# Side-chain choices for a minibinder against a streptococcal DUF1642 protein

The target was a DUF1642 domain-containing protein from Streptococcus. Its site was a mostly helical surface, with aromatic and aliphatic side chains bordered by polar and acidic ones.

Target sequence: MFLQDLEQLDEPETVKIPQMVADWIDVCKDNLAIGLYTAMNPDFLKQWNKNDELICWIRKISNQELFARAWLGGYEVEQEKRYKIYIKSTGQDLFNNKGNLRFMYKVHADNTGFFFTKSELEENSLGWVFDCPGIEIEEVKE

Starting minibinder, 69 residues: SEAEGAERRLRMEVFKAIFNIVYDLGVDSPSDIESIRRIVKAVYPKVTDEMFDEVAEMARREARERRNQ

Predicted starting complex, target first:
Amino acid sequence: MFLQDLEQLDEPETVKIPQMVADWIDVCKDNLAIGLYTAMNPDFLKQWNKNDELICWIRKISNQELFARAWLGGYEVEQEKRYKIYIKSTGQDLFNNKGNLRFMYKVHADNTGFFFTKSELEENSLGWVFDCPGIEIEEVKE
Amino acid sequence: SEAEGAERRLRMEVFKAIFNIVYDLGVDSPSDIESIRRIVKAVYPKVTDEMFDEVAEMARREARERRNQ
Repeated sequence: MFLQDLEQLDEPETVKIPQMVADWIDVCKDNLAIGLYTAMNPDFLKQWNKNDELICWIRKISNQELFARAWLGGYEVEQEKRYKIYIKSTGQDLFNNKGNLRFMYKVHADNTGFFFTKSELEENSLGWVFDCPGIEIEEVKE
Repeated sequence: SEAEGAERRLRMEVFKAIFNIVYDLGVDSPSDIESIRRIVKAVYPKVTDEMFDEVAEMARREARERRNQ
């Protein structure tokens, strides 16, 4: 008898979506017909998301299913990957000292001021670290 | 002036957006118009309620006229 298996099959999995998709759903959701027309309309998507990131995400078939599930059933926002960034030759790590980003020698290993998302780096004009030969980037596990 | 030109371009974009929604979906109720207002103001942050009211009335009228052809 698979009664316990059937009960687990009845529980919905929480849908996880990027923050930018969650923001778009929040804009569109109040009226199903108008919201769906707007949410899939290329002109609205382009005007809302100027770097085409949302458009590229929503064009993938599997993401369209996630979008629909998130819209109807709710969602959680994905945690962005976080990175440590350091200079290969010196070993100095990028550190956020109360909004002032600088490279310094690490004094305490457990300070989260050494961890950054890609979005945070781009907002601080540091997106170039991903393509810089003198910089090492390590994904923060957990 | 450039300010006047920018406002005219914004009004035309908003007109097109509202016209397409109203014409394609056939919606014209007050509650639907409020849904359109919220979305338009989010997508076009420079749109004021005064501008929306003026432009939306024109777009709704044009959509009704074309539907009756």

Binder helix 1 lay against target Ile34, Tyr37 and Phe44, while helix 2 ran from the target's Asp30–Asn31 loop toward its Val27, Trp24 and Gln47. All structures and binding outcomes here were computed, and none was measured.

## Helix 1, its neighbours and the binder loop

The first design put glutamine in place of Asp24, which lay against target Tyr37 and hydrogen-bonded to it. Predicted binding was greatly reduced. No reliable complex emerged, suggesting that a longer, neutral side chain could not reproduce the aspartate's interaction.

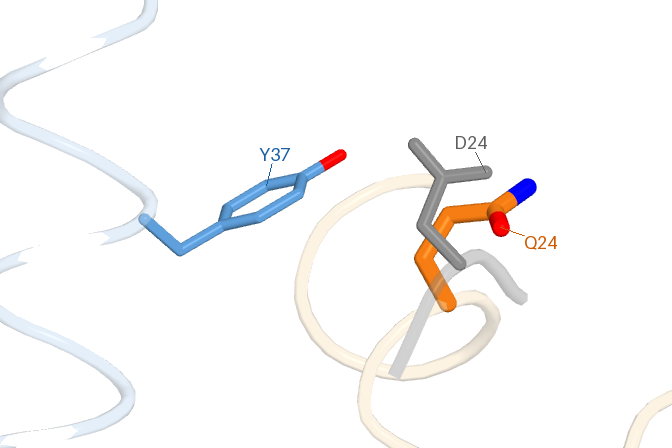
Glutamine in place of binder Asp24 near target Tyr37, with the old side chain gray, the new one orange and target residues blue. In every panel, a dashed line is a polar contact in that particular model; only those that persist from model to model count as bonds in the text.

Next came serine in place of Thr48, a loop residue with no consistent target contact. This brought a predicted gain and became the running best. Serine made no lasting contact either, although binder Leu25 now reached target Ala33 and binder Ser35 hydrogen-bonded to target Asp30. Any effect was probably indirect.

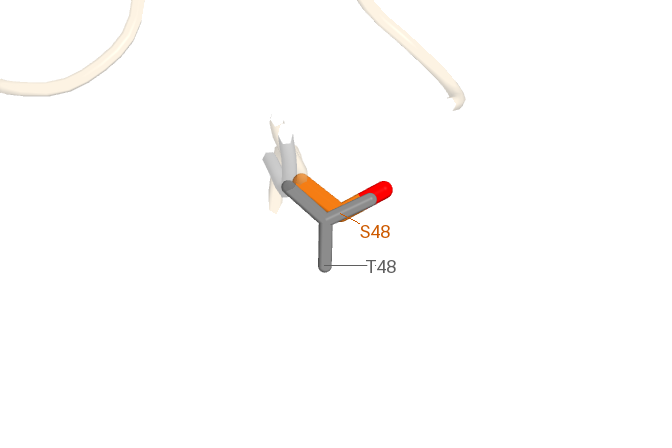
Serine in place of binder Thr48, with no target residue near enough to draw.

Glycine in place of Ala17, which touched target Phe44, was paired with asparagine in place of Ile36, which touched target Ile34 from helix 2. The predicted loss was large. The binder could not be placed reliably; glycine may have loosened helix 1, or asparagine may have spoiled a hydrophobic contact.

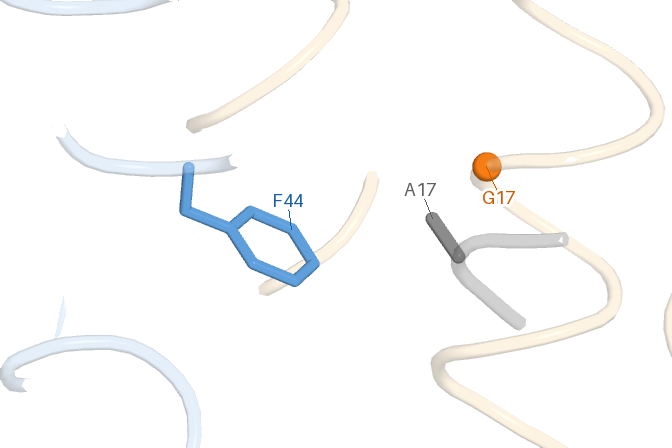
Glycine in place of binder Ala17, overlaid on the earlier pose beside target Phe44.

Another design combined arginine in place of Leu25 with threonine in place of Ile36. Both old residues touched target Ile34, and the leucine also met target Ala33 and Tyr37. Predicted binding fell sharply. The complex was uncertain, plausibly because both replacements brought polar groups to a greasy patch.

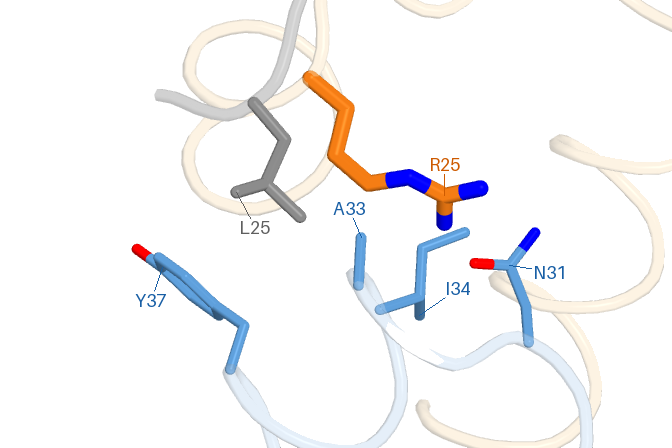
Arginine in place of binder Leu25, overlaid on the earlier pose beside target Asn31, Ala33, Ile34 and Tyr37.

## Helix 2 beside the target loop

Arginine was tried in place of Ser35, the hydrogen-bond partner of target Asp30. Predicted binding was reduced. The arginine lay against target Asp30, Asn31 and Ile34, but binder Asp32 lost its hydrogen bond to that asparagine. Bulk may have outweighed any charge attraction.

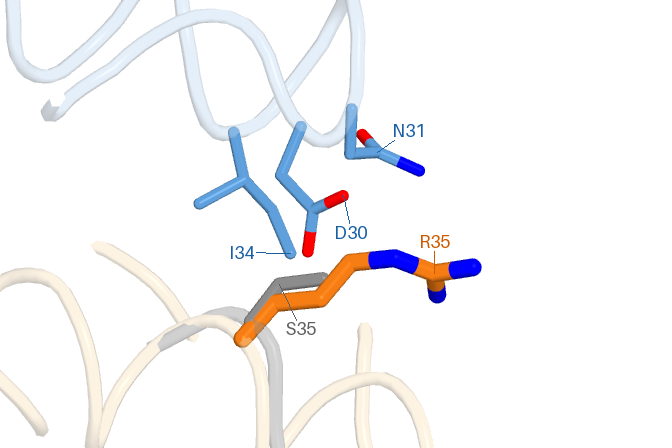
Arginine in place of binder Ser35, with target Asp30, Asn31 and Ile34.

Lysine in place of Arg38, which rested against target Asp30, left predicted binding essentially unchanged and was not kept. The lysine only grazed target Asp26 and Asp30, so either positive side chain seemed acceptable near these acids.

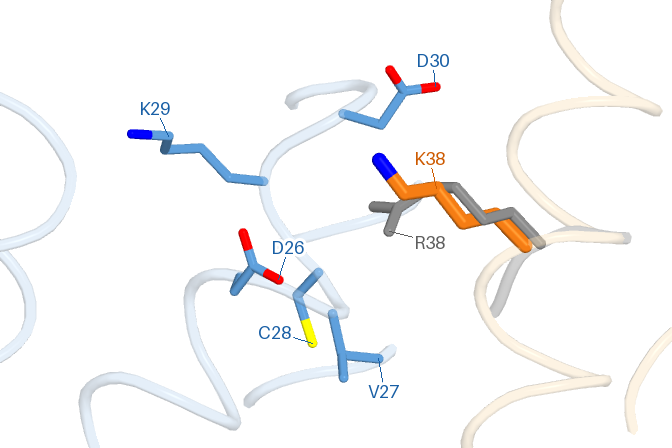
Lysine in place of binder Arg38, with target Asp26 through Asp30.

## Around the target's aromatic residues

Serine in place of Asp24, the partner of target Tyr37, came with glutamate in place of Val43, which touched target Trp24, Phe44 and Gln47 from helix 2. A large predicted loss followed, with no dependable binding arrangement. Removing the aspartate or pushing a charge among aromatic rings could each have been responsible.

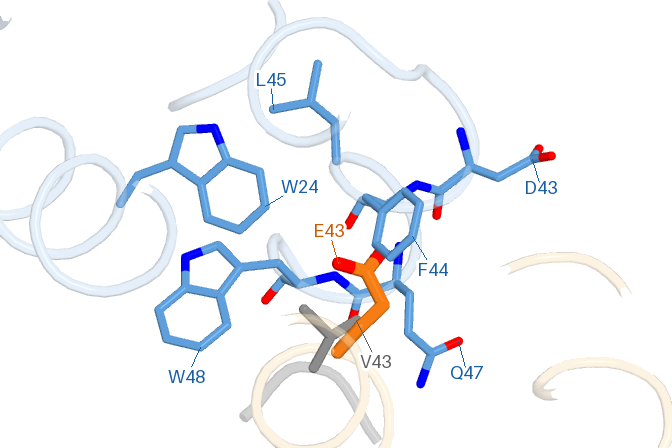
Glutamate in place of binder Val43, overlaid on the earlier pose near target Trp24, Phe44, Gln47 and Trp48.

Glycine went in place of Glu13, a helix 1 residue that only brushed target Gln47. Predicted binding was greatly reduced, and the binder's placement became uncertain. So faint a contact hardly explained this; glycine's flexibility may have destabilized the helix.

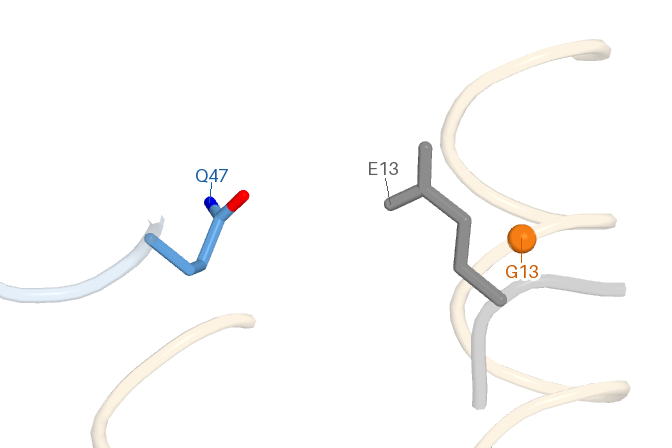
Glycine in place of binder Glu13, overlaid on the earlier pose beside target Gln47.

The next design had glutamate in place of Asp24 and phenylalanine in place of Leu25. Both originals touched target Tyr37, with the leucine also covering target Ala33 and Ile34. The result was a large predicted loss. Glutamate held no stable contact, and phenylalanine kept target Ala33 and Tyr37 but missed Ile34. Negative charge alone apparently could not preserve the hydrogen bond.

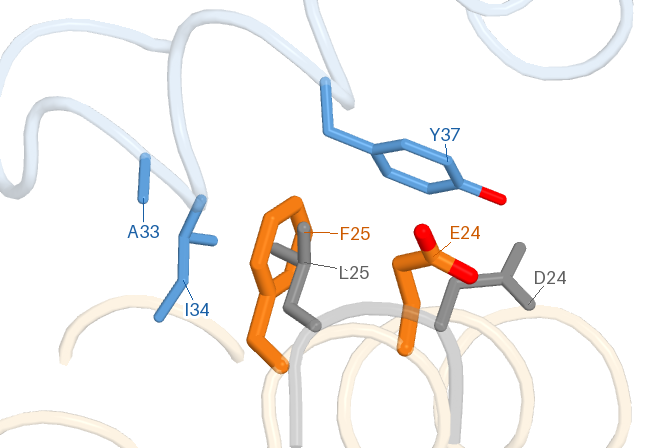
Glutamate and phenylalanine in place of binder Asp24 and Leu25, with target Ala33, Ile34 and Tyr37.

On helix 2, phenylalanine in place of Ile39, which touched target Thr38 and Phe44, accompanied valine in place of Ala42, which touched target Val27. Predicted binding dropped steeply. Phenylalanine added target Trp24 and Val27, and valine added target Trp48, but binder Asp32 lost target Asn31 and Ile34, and binder Leu25 lost target Ala33. Extra bulk at one end may have lifted the other.

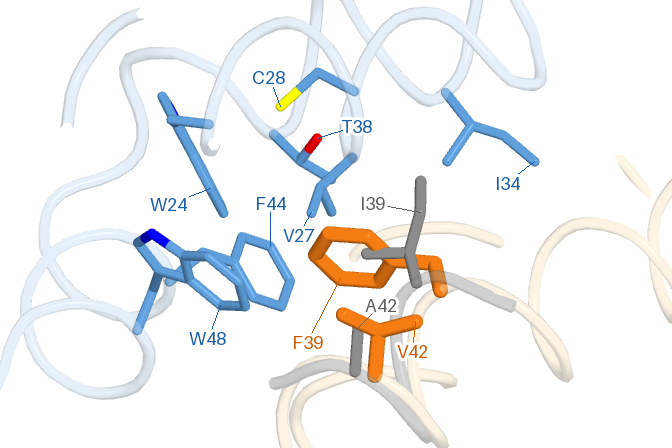
Phenylalanine and valine in place of binder Ile39 and Ala42, near target Trp24, Val27, Thr38, Phe44 and Trp48.

Tryptophan in place of Asp24 changed the hydrogen-bond partner of target Tyr37 again. The predicted loss was large, and no convincing complex formed. Together with glutamine, serine and glutamate, this suggested that the position needed both aspartate's short reach and its carboxylate.

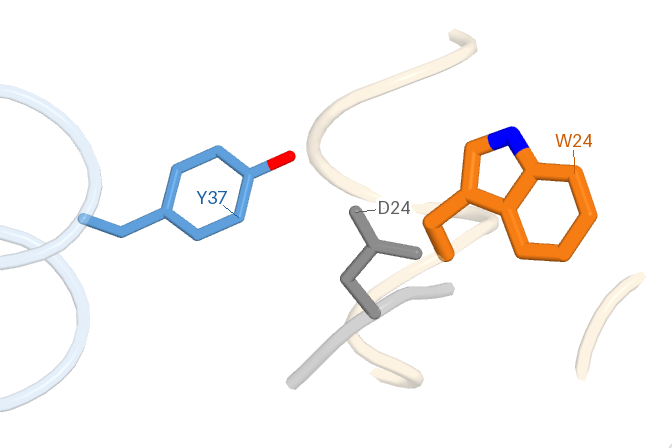
Tryptophan in place of binder Asp24, overlaid on the earlier pose beside target Tyr37.

## The surface surrounding target Phe44

Threonine in place of Ile21 was combined with tryptophan in place of Tyr44. The helix 1 isoleucine had touched target Ile34, Tyr37 and Phe44, and the loop tyrosine had touched target Gln47. Predicted binding improved, and both replacements joined Ser48 in the running best. Threonine kept only target Tyr37, while tryptophan met target Phe44 as well as Gln47. The broader ring may have compensated for the smaller helix residue, but neither was tested alone.

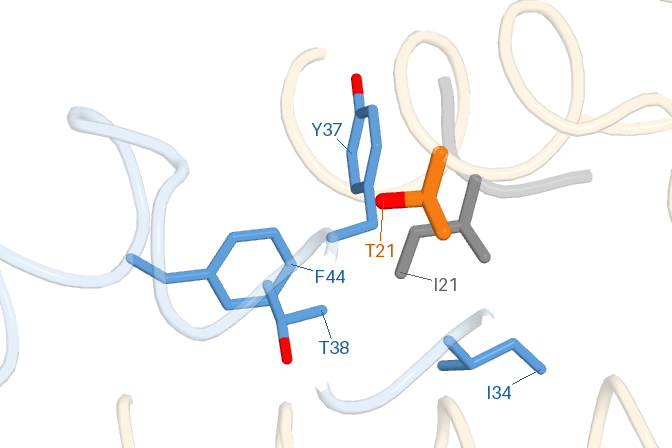
Threonine in place of binder Ile21, with target Ile34, Tyr37, Thr38 and Phe44.

Then came proline in place of Ala17, beside target Phe44, and threonine in place of Ala42, beside target Val27. The pair gave a predicted gain and was carried forward. Both retained those contacts, with proline adding target Asp43 and threonine adding target Trp48. Binder Val40 also reached target Phe44, which binder Val43 released. Modest enlargement may have improved the fit despite proline's tendency to strain helices, though the two effects could not be separated.

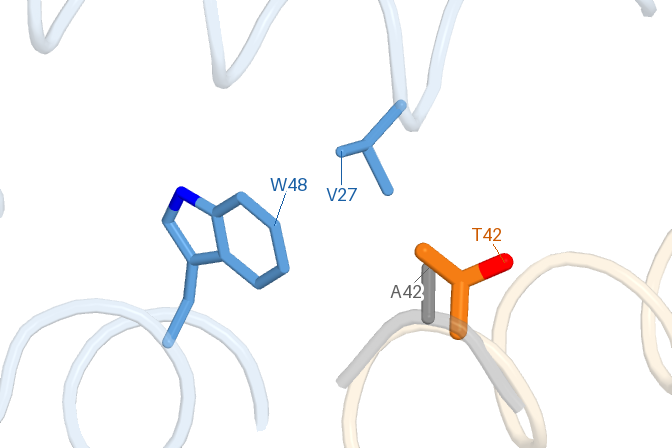
Threonine in place of binder Ala42, with target Val27 and Trp48.

Alanine in place of Val40 shortened the helix 2 side chain that now touched target Phe44. Predicted binding was about the same, and the running best kept valine. Alanine only skimmed the ring, but binder Val43 regained contact with it, perhaps making up the difference.

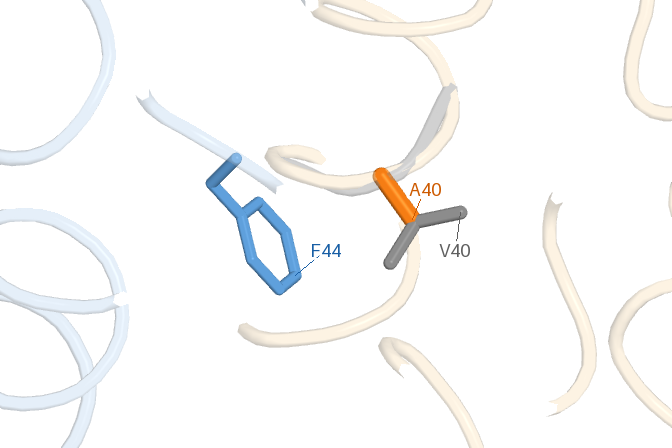
Alanine in place of binder Val40, with target Phe44.

## Along helix 2 and across to helix 1

Methionine in place of Ile39 was paired with tyrosine in place of Val43. The isoleucine had touched target Cys28, Thr38 and Phe44, and the valine target Trp24, Gln47 and Trp48. Predicted binding was greatly reduced. No trustworthy complex was obtained, possibly because these spaces suited compact, branched side chains.

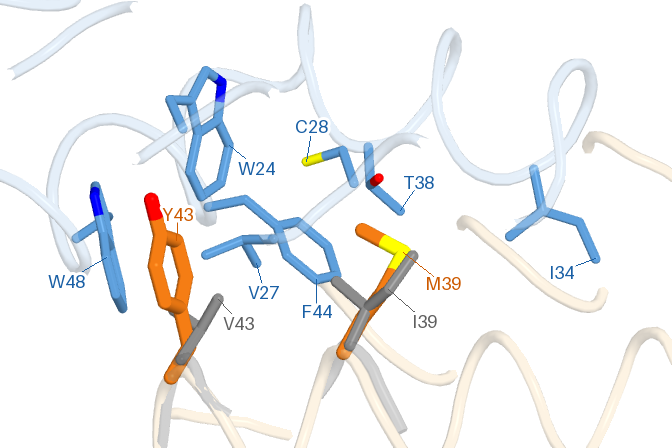
Methionine and tyrosine in place of binder Ile39 and Val43, overlaid on the earlier pose near target Trp24, Cys28, Thr38, Phe44 and Trp48.

Asparagine in place of Ser35, by now against target Ile34, came with glutamate in place of Arg38, which lightly touched target Asp30. This produced a large predicted loss and an uncertain placement. Repulsion from that aspartate was a plausible cause, as was crowding by the asparagine.

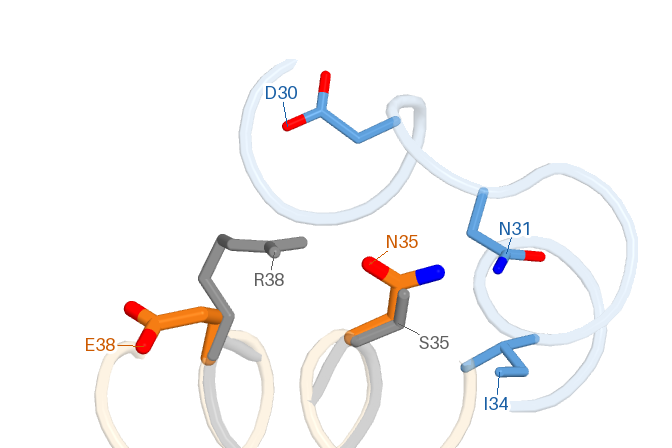
Asparagine and glutamate in place of binder Ser35 and Arg38, overlaid on the earlier pose beside target Asp30, Asn31 and Ile34.

Glutamate in place of Ser35, the neighbour of target Ile34, was tried by itself. Predicted binding fell far below that of the running best, with no well-defined complex. Every replacement here had been larger than serine, suggesting limited room, and this one probably added repulsion from target Asp30.

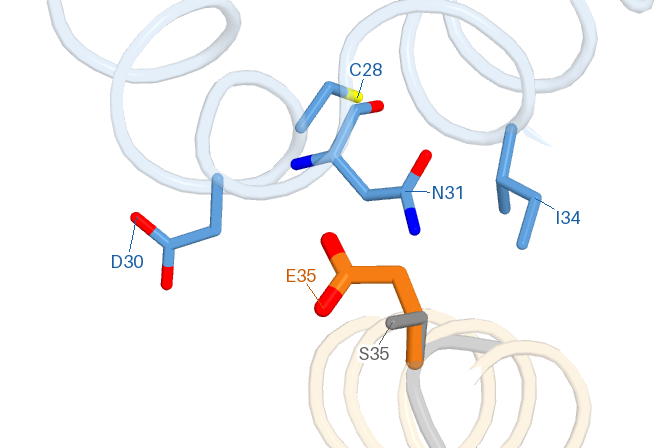
Glutamate in place of binder Ser35, overlaid on the earlier pose beside target Cys28, Asp30, Asn31 and Ile34.

Methionine in place of Thr21, which touched target Tyr37, was joined by tryptophan in place of Thr42, which touched target Val27 and Trp48. The predicted loss was large. Methionine reached target Ile34, Tyr37 and Phe44, but tryptophan kept only target Val27, and binder Asp32 and Ser35 both left target Ile34. The combined bulk may have shifted helix 2.

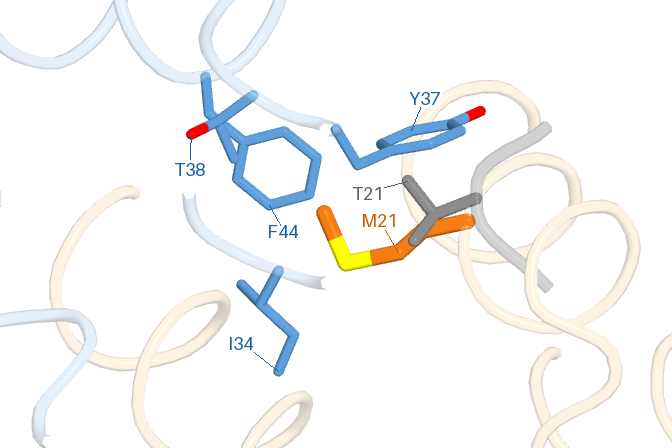
Methionine in place of binder Thr21, with target Ile34, Tyr37, Thr38 and Phe44.

## The whole interface

The best design overall carried Pro17, Thr21, Thr42, Trp44 and Ser48. Its predicted binding was greatly improved over the start, and its interface was modelled with confidence.

Final sequence: SEAEGAERRLRMEVFKPIFNTVYDLGVDSPSDIESIRRIVKTVWPKVSDEMFDEVAEMARREARERRNQ

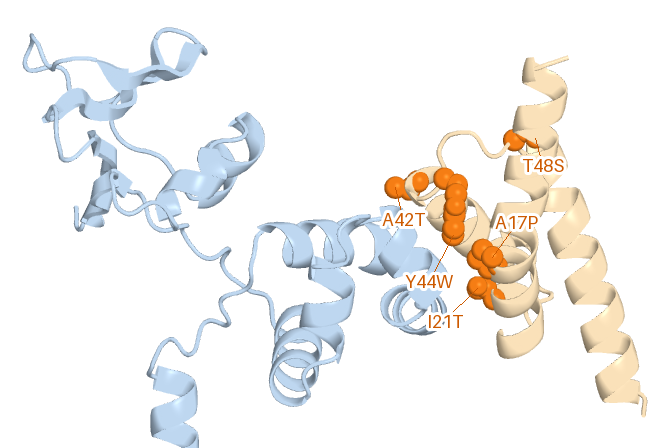
The final complex, with the target pale blue, the binder pale orange and side chains that differ from the start as orange spheres.

On helix 1, the predictions favored aspartate at binder position 24 to hydrogen-bond with target Tyr37. Aliphatic binder Leu25 and Ile36 covered target Ile34, and binder Lys16 formed a salt bridge with target Asp43, though that lysine was never varied. Around target Phe44 and Trp48, they favored branched, hydrophobic Ile39 and Val43 on the binder, along with two pairs: Thr21 with Trp44, and Pro17 with Thr42. Beside the target's acidic loop, small binder Ser35 did best, while position 38 accepted arginine or lysine.

The predictions disfavored glycine in helix 1, new negative charge near target Asp30, and designs with polar replacements at binder positions 25 and 36 or large aromatic rings at 39, 42 and 43. Much of that evidence came from paired replacements, so it applied more firmly to those combinations than to any single residue.